# Side-chain replacements in a nanobody against a DUF5071 protein

The target is a DUF5071 domain-containing protein from Bacillaceae.

Target sequence: MAQNKHDFGSIYKLKELDRTELLPLLPSLMKWIQDMNWPIAEEVAELLLEFPNEIVPYIEKVLETDDNVWKYWCLEILVKRLPEESRKVFETDLIRLVERPTAEEKLEELDETAMFILQTIK

Starting nanobody, numbered sequentially along its chain, as is the target: QVQLVESGGGSVQAGGSLRLSCAASGSISSLNAIGWYRQAPGKQRELVAAILRAGRLIYADFVKGRFTISRDNAKNTVYLQMNSLKPEDTAVYYCKAILKETGGLPERYDYWGQGTQVTVSS

The predicted pose of the binder on its target:
Amino acid sequence: MAQNKHDFGSIYKLKELDRTELLPLLPSLMKWIQDMNWPIAEEVAELLLEFPNEIVPYIEKVLETDDNVWKYWCLEILVKRLPEESRKVFETDLIRLVERPTAEEKLEELDETAMFILQTIK
Amino acid sequence: QVQLVESGGGSVQAGGSLRLSCAASGSISSLNAIGWYRQAPGKQRELVAAILRAGRLIYADFVKGRFTISRDNAKNTVYLQMNSLKPEDTAVYYCKAILKETGGLPERYDYWGQGTQVTVSS
């Protein structure tokens, strides 16, 4: 869909699609969160958040990778903004980040971000 | 627009010490983390130690108390004191800075120094 980080025309076309047209595109939109330095990243995040239940499995897959920057953005921009019921799905992943972070995960503040999100789940 | 200049590398016998310096300059007000990676021949670059904005210290497990990272805020310089050096510590050591901006759109930038060689002889 979007071919580069500055392709606002493509993102506005995506905003005109209905839910059934957007659903198959969610994995591609998740990849755009890997680098939040591009101007359309917030617009992409807002589209993803219209599908709070559907993006949960994709976020879980990101958390299984070694891409700690991608994990950070998924937590900071998506998980923090999800409804509480969707945030609670990540409780086990968040506890692991708090209790057993790697040095690289600490560098990206994943343990601190995870602690913040856990405090919002009751 | 961040420059990182490393110094202090060189050759030393096993059991010896070296002190690496990384002077940071430029637009560093959003500096979130600064520290050291290393890369031995044929291996992937790995985290050694870092300091987060709030002063939190991060060390890789292999450091085992032998290295100490510190910061002189007046000089915008970070130091890696390396004691009890082993031949396995032979590598190019890179300074890394992570900047995170939170005003407006969230943005993240990584900056690397040119590297300084550390060689530890048996």

All structures and changes in binding described here come from computation, not from measurement.

## 1. p.Ile98Met

In the starting design, our first incumbent, CDR3 residue Ile98 rests against the target's Leu107. The replacement is expected to reduce affinity. Met98 only grazes target Leu107 and Glu108, and the binder's Asn32, Lys100 and Arg108 each lose a contact. A flexible methionine probably supports this patch less well than a branched isoleucine.

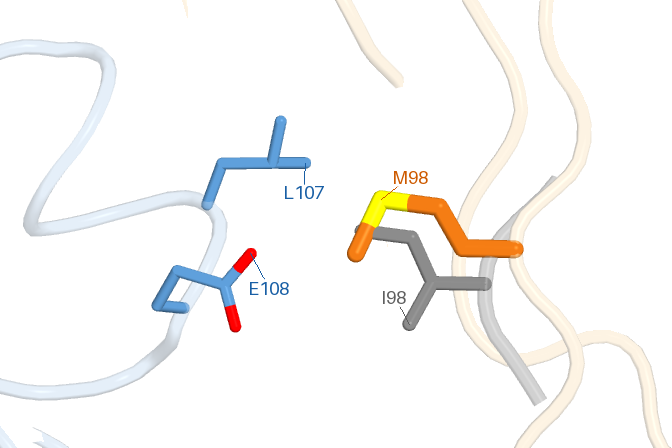
p.Ile98Met beside target Leu107 and Glu108, with the old side chain gray, the new one orange and target residues blue. In every panel, a dashed line is a polar contact in that particular model; a bond that most other predictions lack is treated as absent in the text.

## 2. p.Ile58Val + p.Pro106Phe

Ile58 in CDR2 lies against target Ala103, Lys106 and Leu107, while Pro106 in CDR3 touches target Trp73. Predicted affinity is essentially unchanged, so the incumbent stays. The shorter Val58 loses target Leu107, and Phe106 reaches Ile77 as well as Trp73. A hydrophobic loss and gain may cancel.

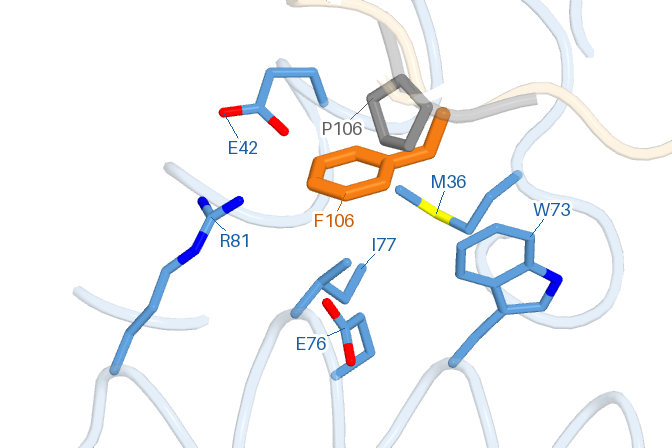
p.Pro106Phe among target Met36, Glu42, Trp73, Glu76, Ile77 and Arg81.

## 3. p.Leu52Gln + p.Lys100Leu

Leu52 in CDR2 skims target Lys106, Leu107, Glu109 and Glu112. Lys100 in CDR3 leans on target Tyr72 and forms a salt bridge with Glu109. This variant is expected to reduce affinity sharply, and no reliable bound arrangement emerges. Removing a positive charge from an acidic neighborhood is a plausible cause, although the polar Gln52 may also contribute.

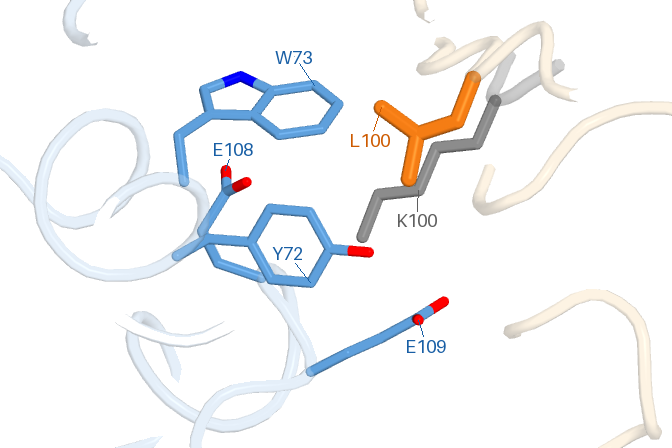
p.Lys100Leu with target Tyr72, Trp73, Glu108 and Glu109.

## 4. p.Pro106Phe + p.Glu107Arg

Both positions are in CDR3, where Pro106 meets target Trp73 and Glu107 brushes target Asn37 and Trp73. The pair is expected to enhance affinity and becomes the incumbent.

Phe106 nestles against target Met36, Trp73 and Ile77, while its backbone hydrogen-bonds to Glu42. Arg107 forms a salt bridge with that glutamate, contacts target Asn37 and hydrogen-bonds to the backbone of Met36. Binder Lys100 also engages target Glu108, though Tyr37 and Ile58 each give up a packing contact. The ring and the reversed charge seem to suit a hydrophobic patch with an acidic rim, but their shares cannot be separated.

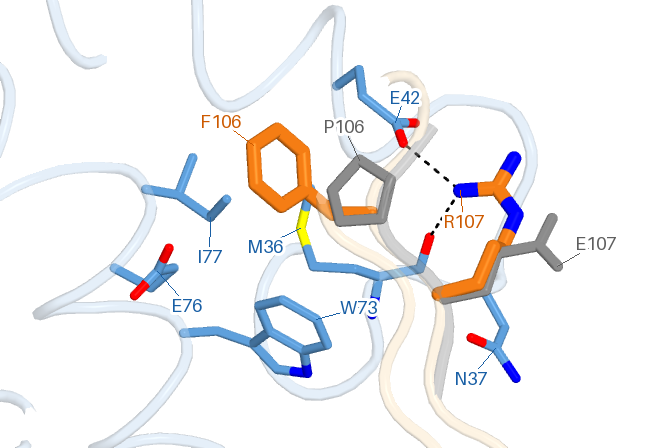
p.Pro106Phe + p.Glu107Arg with target Met36, Asn37, Glu42, Trp73, Glu76 and Ile77.

## 5. p.Arg107Gly + p.Arg108Tyr

Binder Arg107 holds target Met36, Asn37 and Glu42. Its CDR3 neighbor Arg108 touches target Val69, pairs with Glu108 and makes a backbone hydrogen bond to Asn37. Replacing both is expected to reduce affinity greatly. The complex cannot be modelled with confidence, perhaps because two salt-bridging side chains disappear at once.

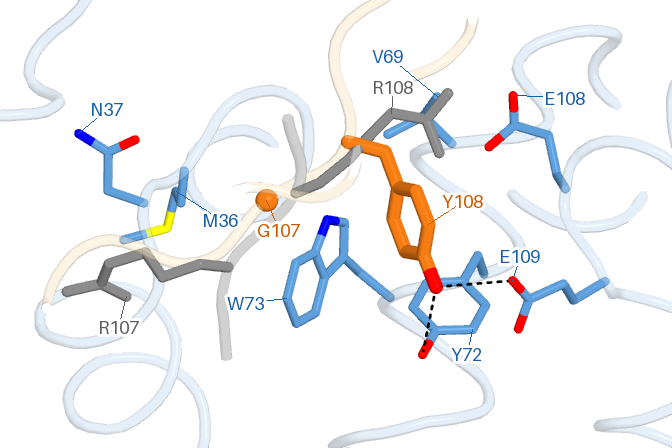
p.Arg107Gly + p.Arg108Tyr near target Met36, Asn37, Val69, Trp73 and Glu108.

## 6. p.Leu52Phe + p.Arg107Ser

In the incumbent, Leu52 sits against target Leu107, and Arg107 is paired with target Glu42. Little change in affinity is expected, and the variant is not kept. Ser107 gives up the salt bridge, and binder residues 105 and 106 lose contacts with Glu42 too. Meanwhile, Phe52 spans target Leu107 and Glu109, and binder Tyr37 and Ile58 regain their packing. Either these gains compensate, or Arg107 matters less than its contacts suggest.

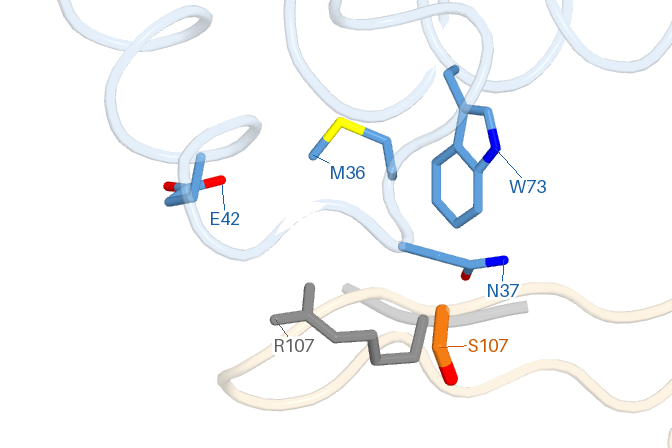
p.Arg107Ser with target Met36, Asn37, Glu42 and Trp73.

## 7. p.Asn32Glu + p.Arg56Tyr

Asn32 in CDR1 hydrogen-bonds to target Glu109. Arg56 in CDR2 forms salt bridges with target Asp111 and Glu112, while lying along the like-charged Lys106. The combination is expected to reduce affinity severely, and its placement on the target is uncertain. Glu32 would probably repel target Glu109, and tyrosine cannot supply the arginine's charge.

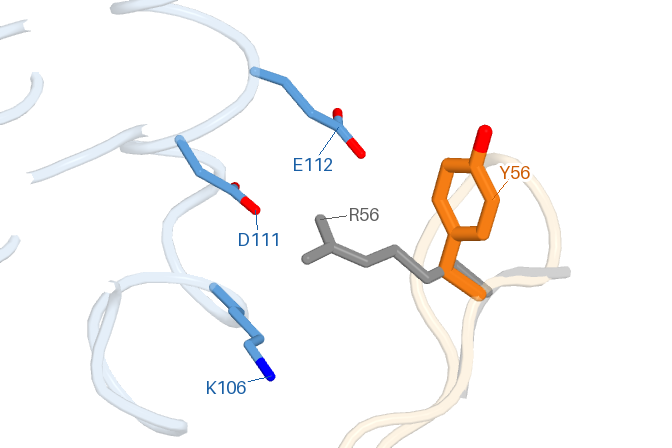
p.Arg56Tyr, laid onto the incumbent's pose, with target Lys106, Asp111 and Glu112.

## 8. p.Arg56Tyr

Here only binder Arg56, the partner of target Asp111 and Glu112, is replaced. This is expected to reduce affinity. Tyr56 finds no lasting hold on the target, and a new salt bridge from binder Arg53 to target Glu109 does not make up the difference. The acidic pair apparently outweighs any repulsion from target Lys106. The steeper predicted loss in variant 7 suggests that Glu32 carries its own cost.

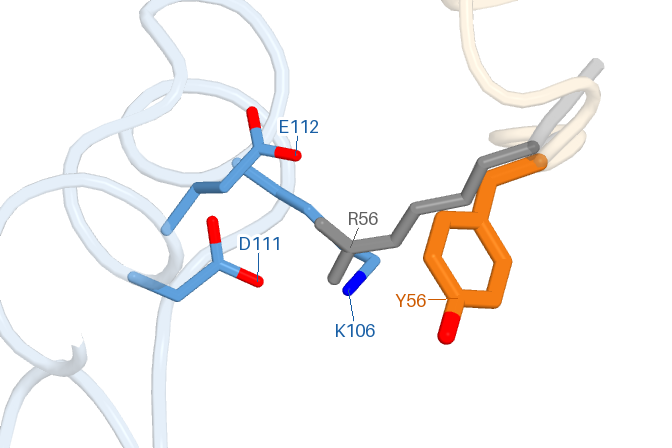
p.Arg56Tyr beside target Lys106, Asp111 and Glu112.

## 9. p.Arg56Trp + p.Ile98Phe

Aromatic rings replace Arg56, which bridges target Asp111 and Glu112, and Ile98, which contacts target Leu107. The variant is expected to reduce affinity. Phe98 meets target Leu107 and Glu108, but Trp56 makes no consistent contact. The missing salt bridges are the likeliest explanation, leaving the effect of Phe98 unresolved.

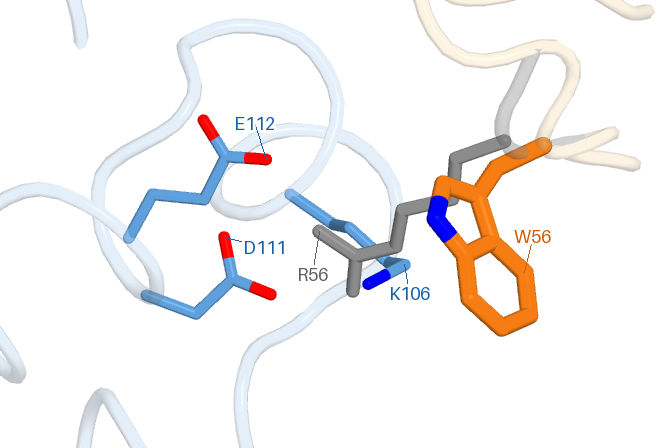
p.Arg56Trp beside target Lys106, Asp111 and Glu112.

## 10. p.Leu105Pro

Leu105 in CDR3 rests on target Glu42. Proline here is expected to enhance affinity, making this the new incumbent. Pro105 itself hardly reaches Glu42, but binder Phe106 now lies against it, Thr102 meets target Glu76, and Ile58 recovers target Leu107. Because proline restricts the backbone, it may help by holding the loop in a shape that presents its neighbors well.

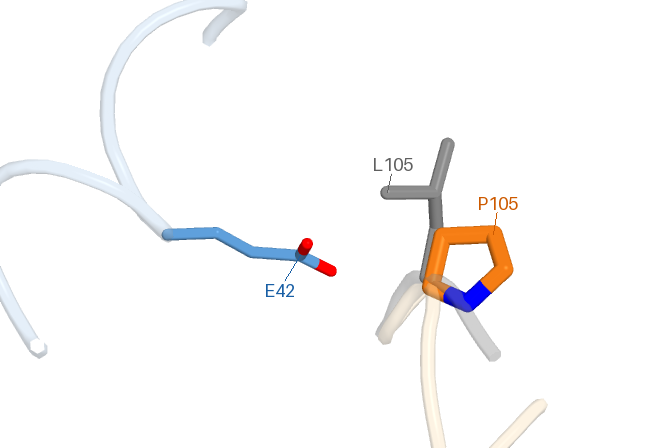
p.Leu105Pro next to target Glu42.

## 11. p.Arg56Phe + p.Arg108Glu

Binder Arg56 pairs with target Asp111 and Glu112, and binder Arg108 with target Glu108. These replacements are expected to reduce affinity heavily, with no trustworthy model of the complex. Both arginines are lost, and the new glutamate would face an acidic residue, so attraction probably turns into repulsion there.

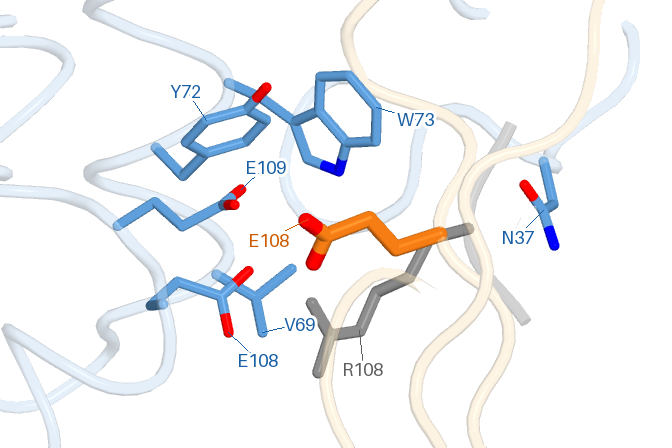
p.Arg108Glu, laid onto the incumbent's pose, near target Asn37, Val69, Trp73 and Glu108.

## 12. p.Ile58Tyr + p.Arg108Gly

Binder Ile58 fits against target Ala103, Lys106 and Leu107, while Arg108 engages target Asn37, Val69 and Glu108. Together the replacements are expected to reduce affinity by a wide margin, and the binding geometry is left unresolved. Tyrosine may be too bulky for position 58, while glycine removes a salt bridge and loosens CDR3. Either could be responsible.

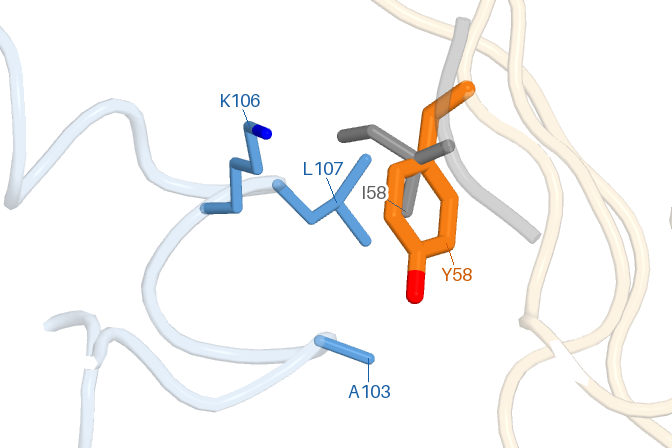
p.Ile58Tyr with target Ala103, Lys106 and Leu107.

## 13. p.Phe106Pro + p.Arg107Glu

The starting residues return in place of Phe106 and Arg107, which together cover target Met36, Asn37, Glu42, Trp73 and Ile77. The reversal is expected to reduce affinity. Pro106 retains only Trp73, and Glu107 just skims Asn37. Binder Lys100 also lets go of target Glu108, and Thr102 of Glu76. This mirrors variant 4 and suggests that the pair remains useful alongside Pro105.

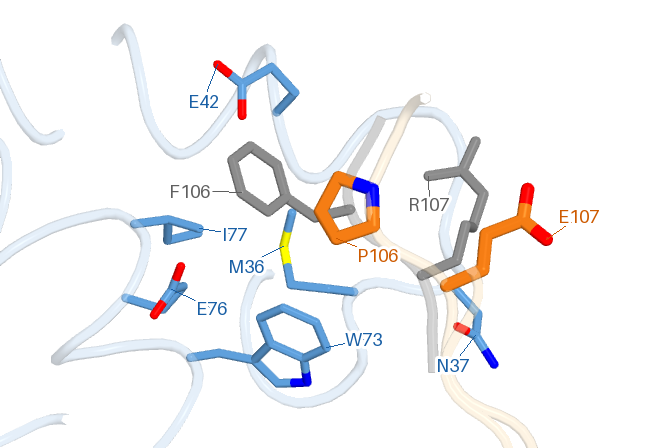
p.Phe106Pro + p.Arg107Glu with target Met36, Asn37, Glu42, Trp73, Glu76 and Ile77.

## 14. p.Ala50Gly + p.Glu101Leu

Ala50 in CDR2 lightly touches target Leu107, and Glu101 in CDR3 lightly touches target Trp73. This variant is expected to enhance affinity, and it takes over as incumbent.

Both new residues remain marginal contacts. The gains appear elsewhere: binder Ala33 meets target Leu107, Leu52 meets Glu109, and Thr102 meets Tyr72. Glycine may allow a closer approach, and removing a negative charge may suit the acidic surface, but neither replacement is tested alone.

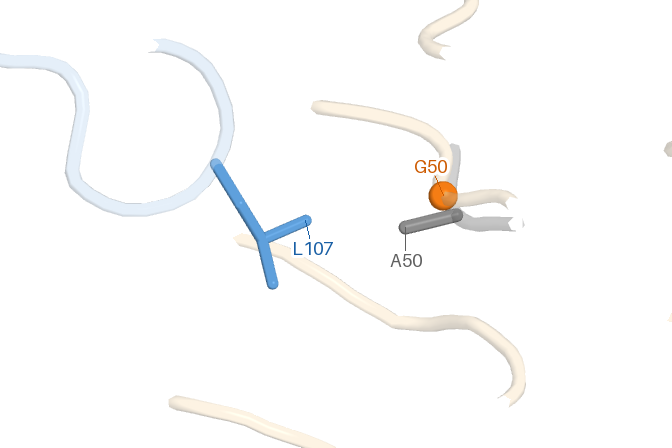
p.Ala50Gly next to target Leu107.

## 15. p.Leu52Tyr + p.Phe106Leu

Binder Leu52 now contacts target Leu107 and Glu109, and Phe106 lies among target Met36, Glu42, Trp73 and Ile77. The variant is expected to reduce affinity substantially. Tyr52 keeps only Glu109, and Leu106 merely grazes Trp73 and Ile77. Binder Asn32 loses its hydrogen bond, and Thr102 its packing. Leucine may be too small to stand in for the ring, though Tyr52 could share the blame.

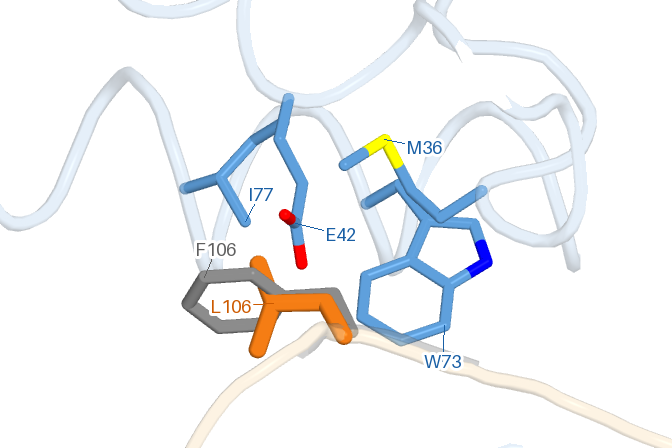
p.Phe106Leu with target Met36, Glu42, Trp73 and Ile77.

## 16. p.Phe106His + p.Tyr109Lys

Binder Phe106 covers the patch around target Trp73, whereas Tyr109 in CDR3 only brushes target Asn37. This pairing is expected to reduce affinity. His106 makes faint contact with target Met36 and Asn37, Lys109 has no stable partner, and Thr102 leaves target Tyr72 and Glu76. A smaller, more polar ring probably suits the hydrophobic patch poorly, although Lys109 may matter as well.

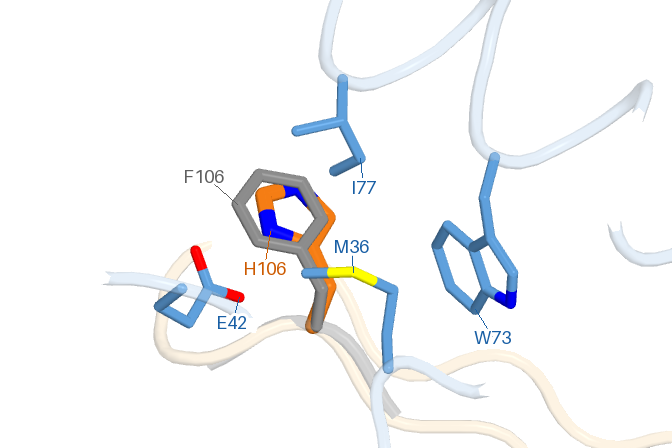
p.Phe106His with target Met36, Glu42, Trp73 and Ile77.

## 17. p.Gly50Leu + p.Thr102Trp

Gly50 in CDR2 sits at the edge of target Leu107, and Thr102 in CDR3 fits against target Tyr72 and Glu76. Enlarging both is expected to reduce affinity drastically. No dependable bound structure results, so crowding at one or both sites is only an inference.

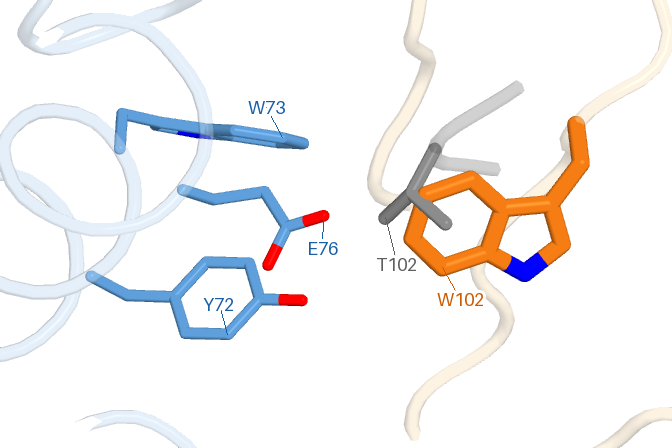
p.Thr102Trp, laid onto the incumbent's pose, with target Tyr72, Trp73 and Glu76.

## 18. p.Leu101Ile + p.Arg107Ala

Binder Leu101 skims target Trp73, while Arg107 engages target Met36, Asn37 and Glu42. The variant is expected to reduce affinity markedly. Ile101 drifts out of contact, and Ala107 only brushes Asn37 and Trp73. Binder Asn32 loses its bond to target Glu109, and framework Tyr37 loses target Glu104, which instead bonds to the backbone of binder Leu47. Since variant 6 tolerates serine at 107, the lost arginine may not explain everything. The branching of Ile101 could also disturb the loop.

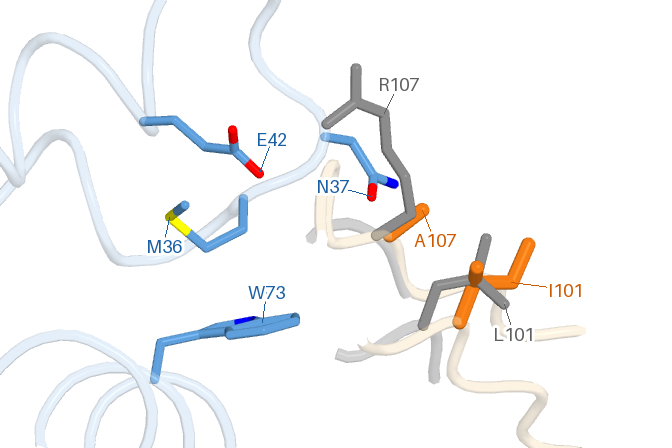
p.Leu101Ile + p.Arg107Ala with target Met36, Asn37, Glu42 and Trp73.

## The resulting design and what the target favors

The best design is variant 14, which carries p.Ala50Gly + p.Glu101Leu + p.Leu105Pro + p.Pro106Phe + p.Glu107Arg. Its interface is modelled with confidence, and it is expected to enhance affinity greatly over the starting nanobody.

Final sequence: QVQLVESGGGSVQAGGSLRLSCAASGSISSLNAIGWYRQAPGKQRELVAGILRAGRLIYADFVKGRFTISRDNAKNTVYLQMNSLKPEDTAVYYCKAILKLTGGPFRRYDYWGQGTQVTVSS

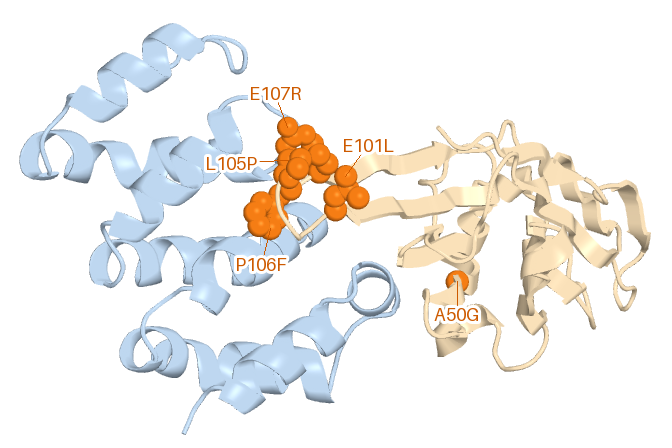
The whole final complex, with the target pale blue, the binder pale orange and side chains that differ from the start as orange spheres.

The predictions favor positive side chains facing the target's acidic residues. Binder Arg56, paired with Asp111 and Glu112, has the most direct support. Lys100 serves target Glu108 and Glu109, Arg108 serves target Glu108, and Arg107 serves target Glu42. These three are replaced only in combinations, and Arg107 can give way to serine when Phe52 accompanies it. A neutral hydrogen-bond donor, Asn32, suits target Glu109.

The predictions also favor hydrophobic cover for two patches. Target Leu107 and its neighbors are met by binder Ala33, Leu52, Ile58 and Ile98, along with framework Leu47 and Tyr37, which also hydrogen-bonds to target Glu104. Target Met36, Trp73 and Ile77 are best matched by phenylalanine at binder position 106, preceded by proline at 105. Leucine at 101 and compact residues at 50 and 102 complete the preferred set.

On the same computed evidence, a binder should avoid aromatic rings at 56 and methionine at 98. With less certainty, because the replacements come in pairs, it should also avoid acidic residues at 32 and 108, loss of the charge at 100 or 108, smaller or more polar residues at 106, and added bulk at 50, 58 and 102.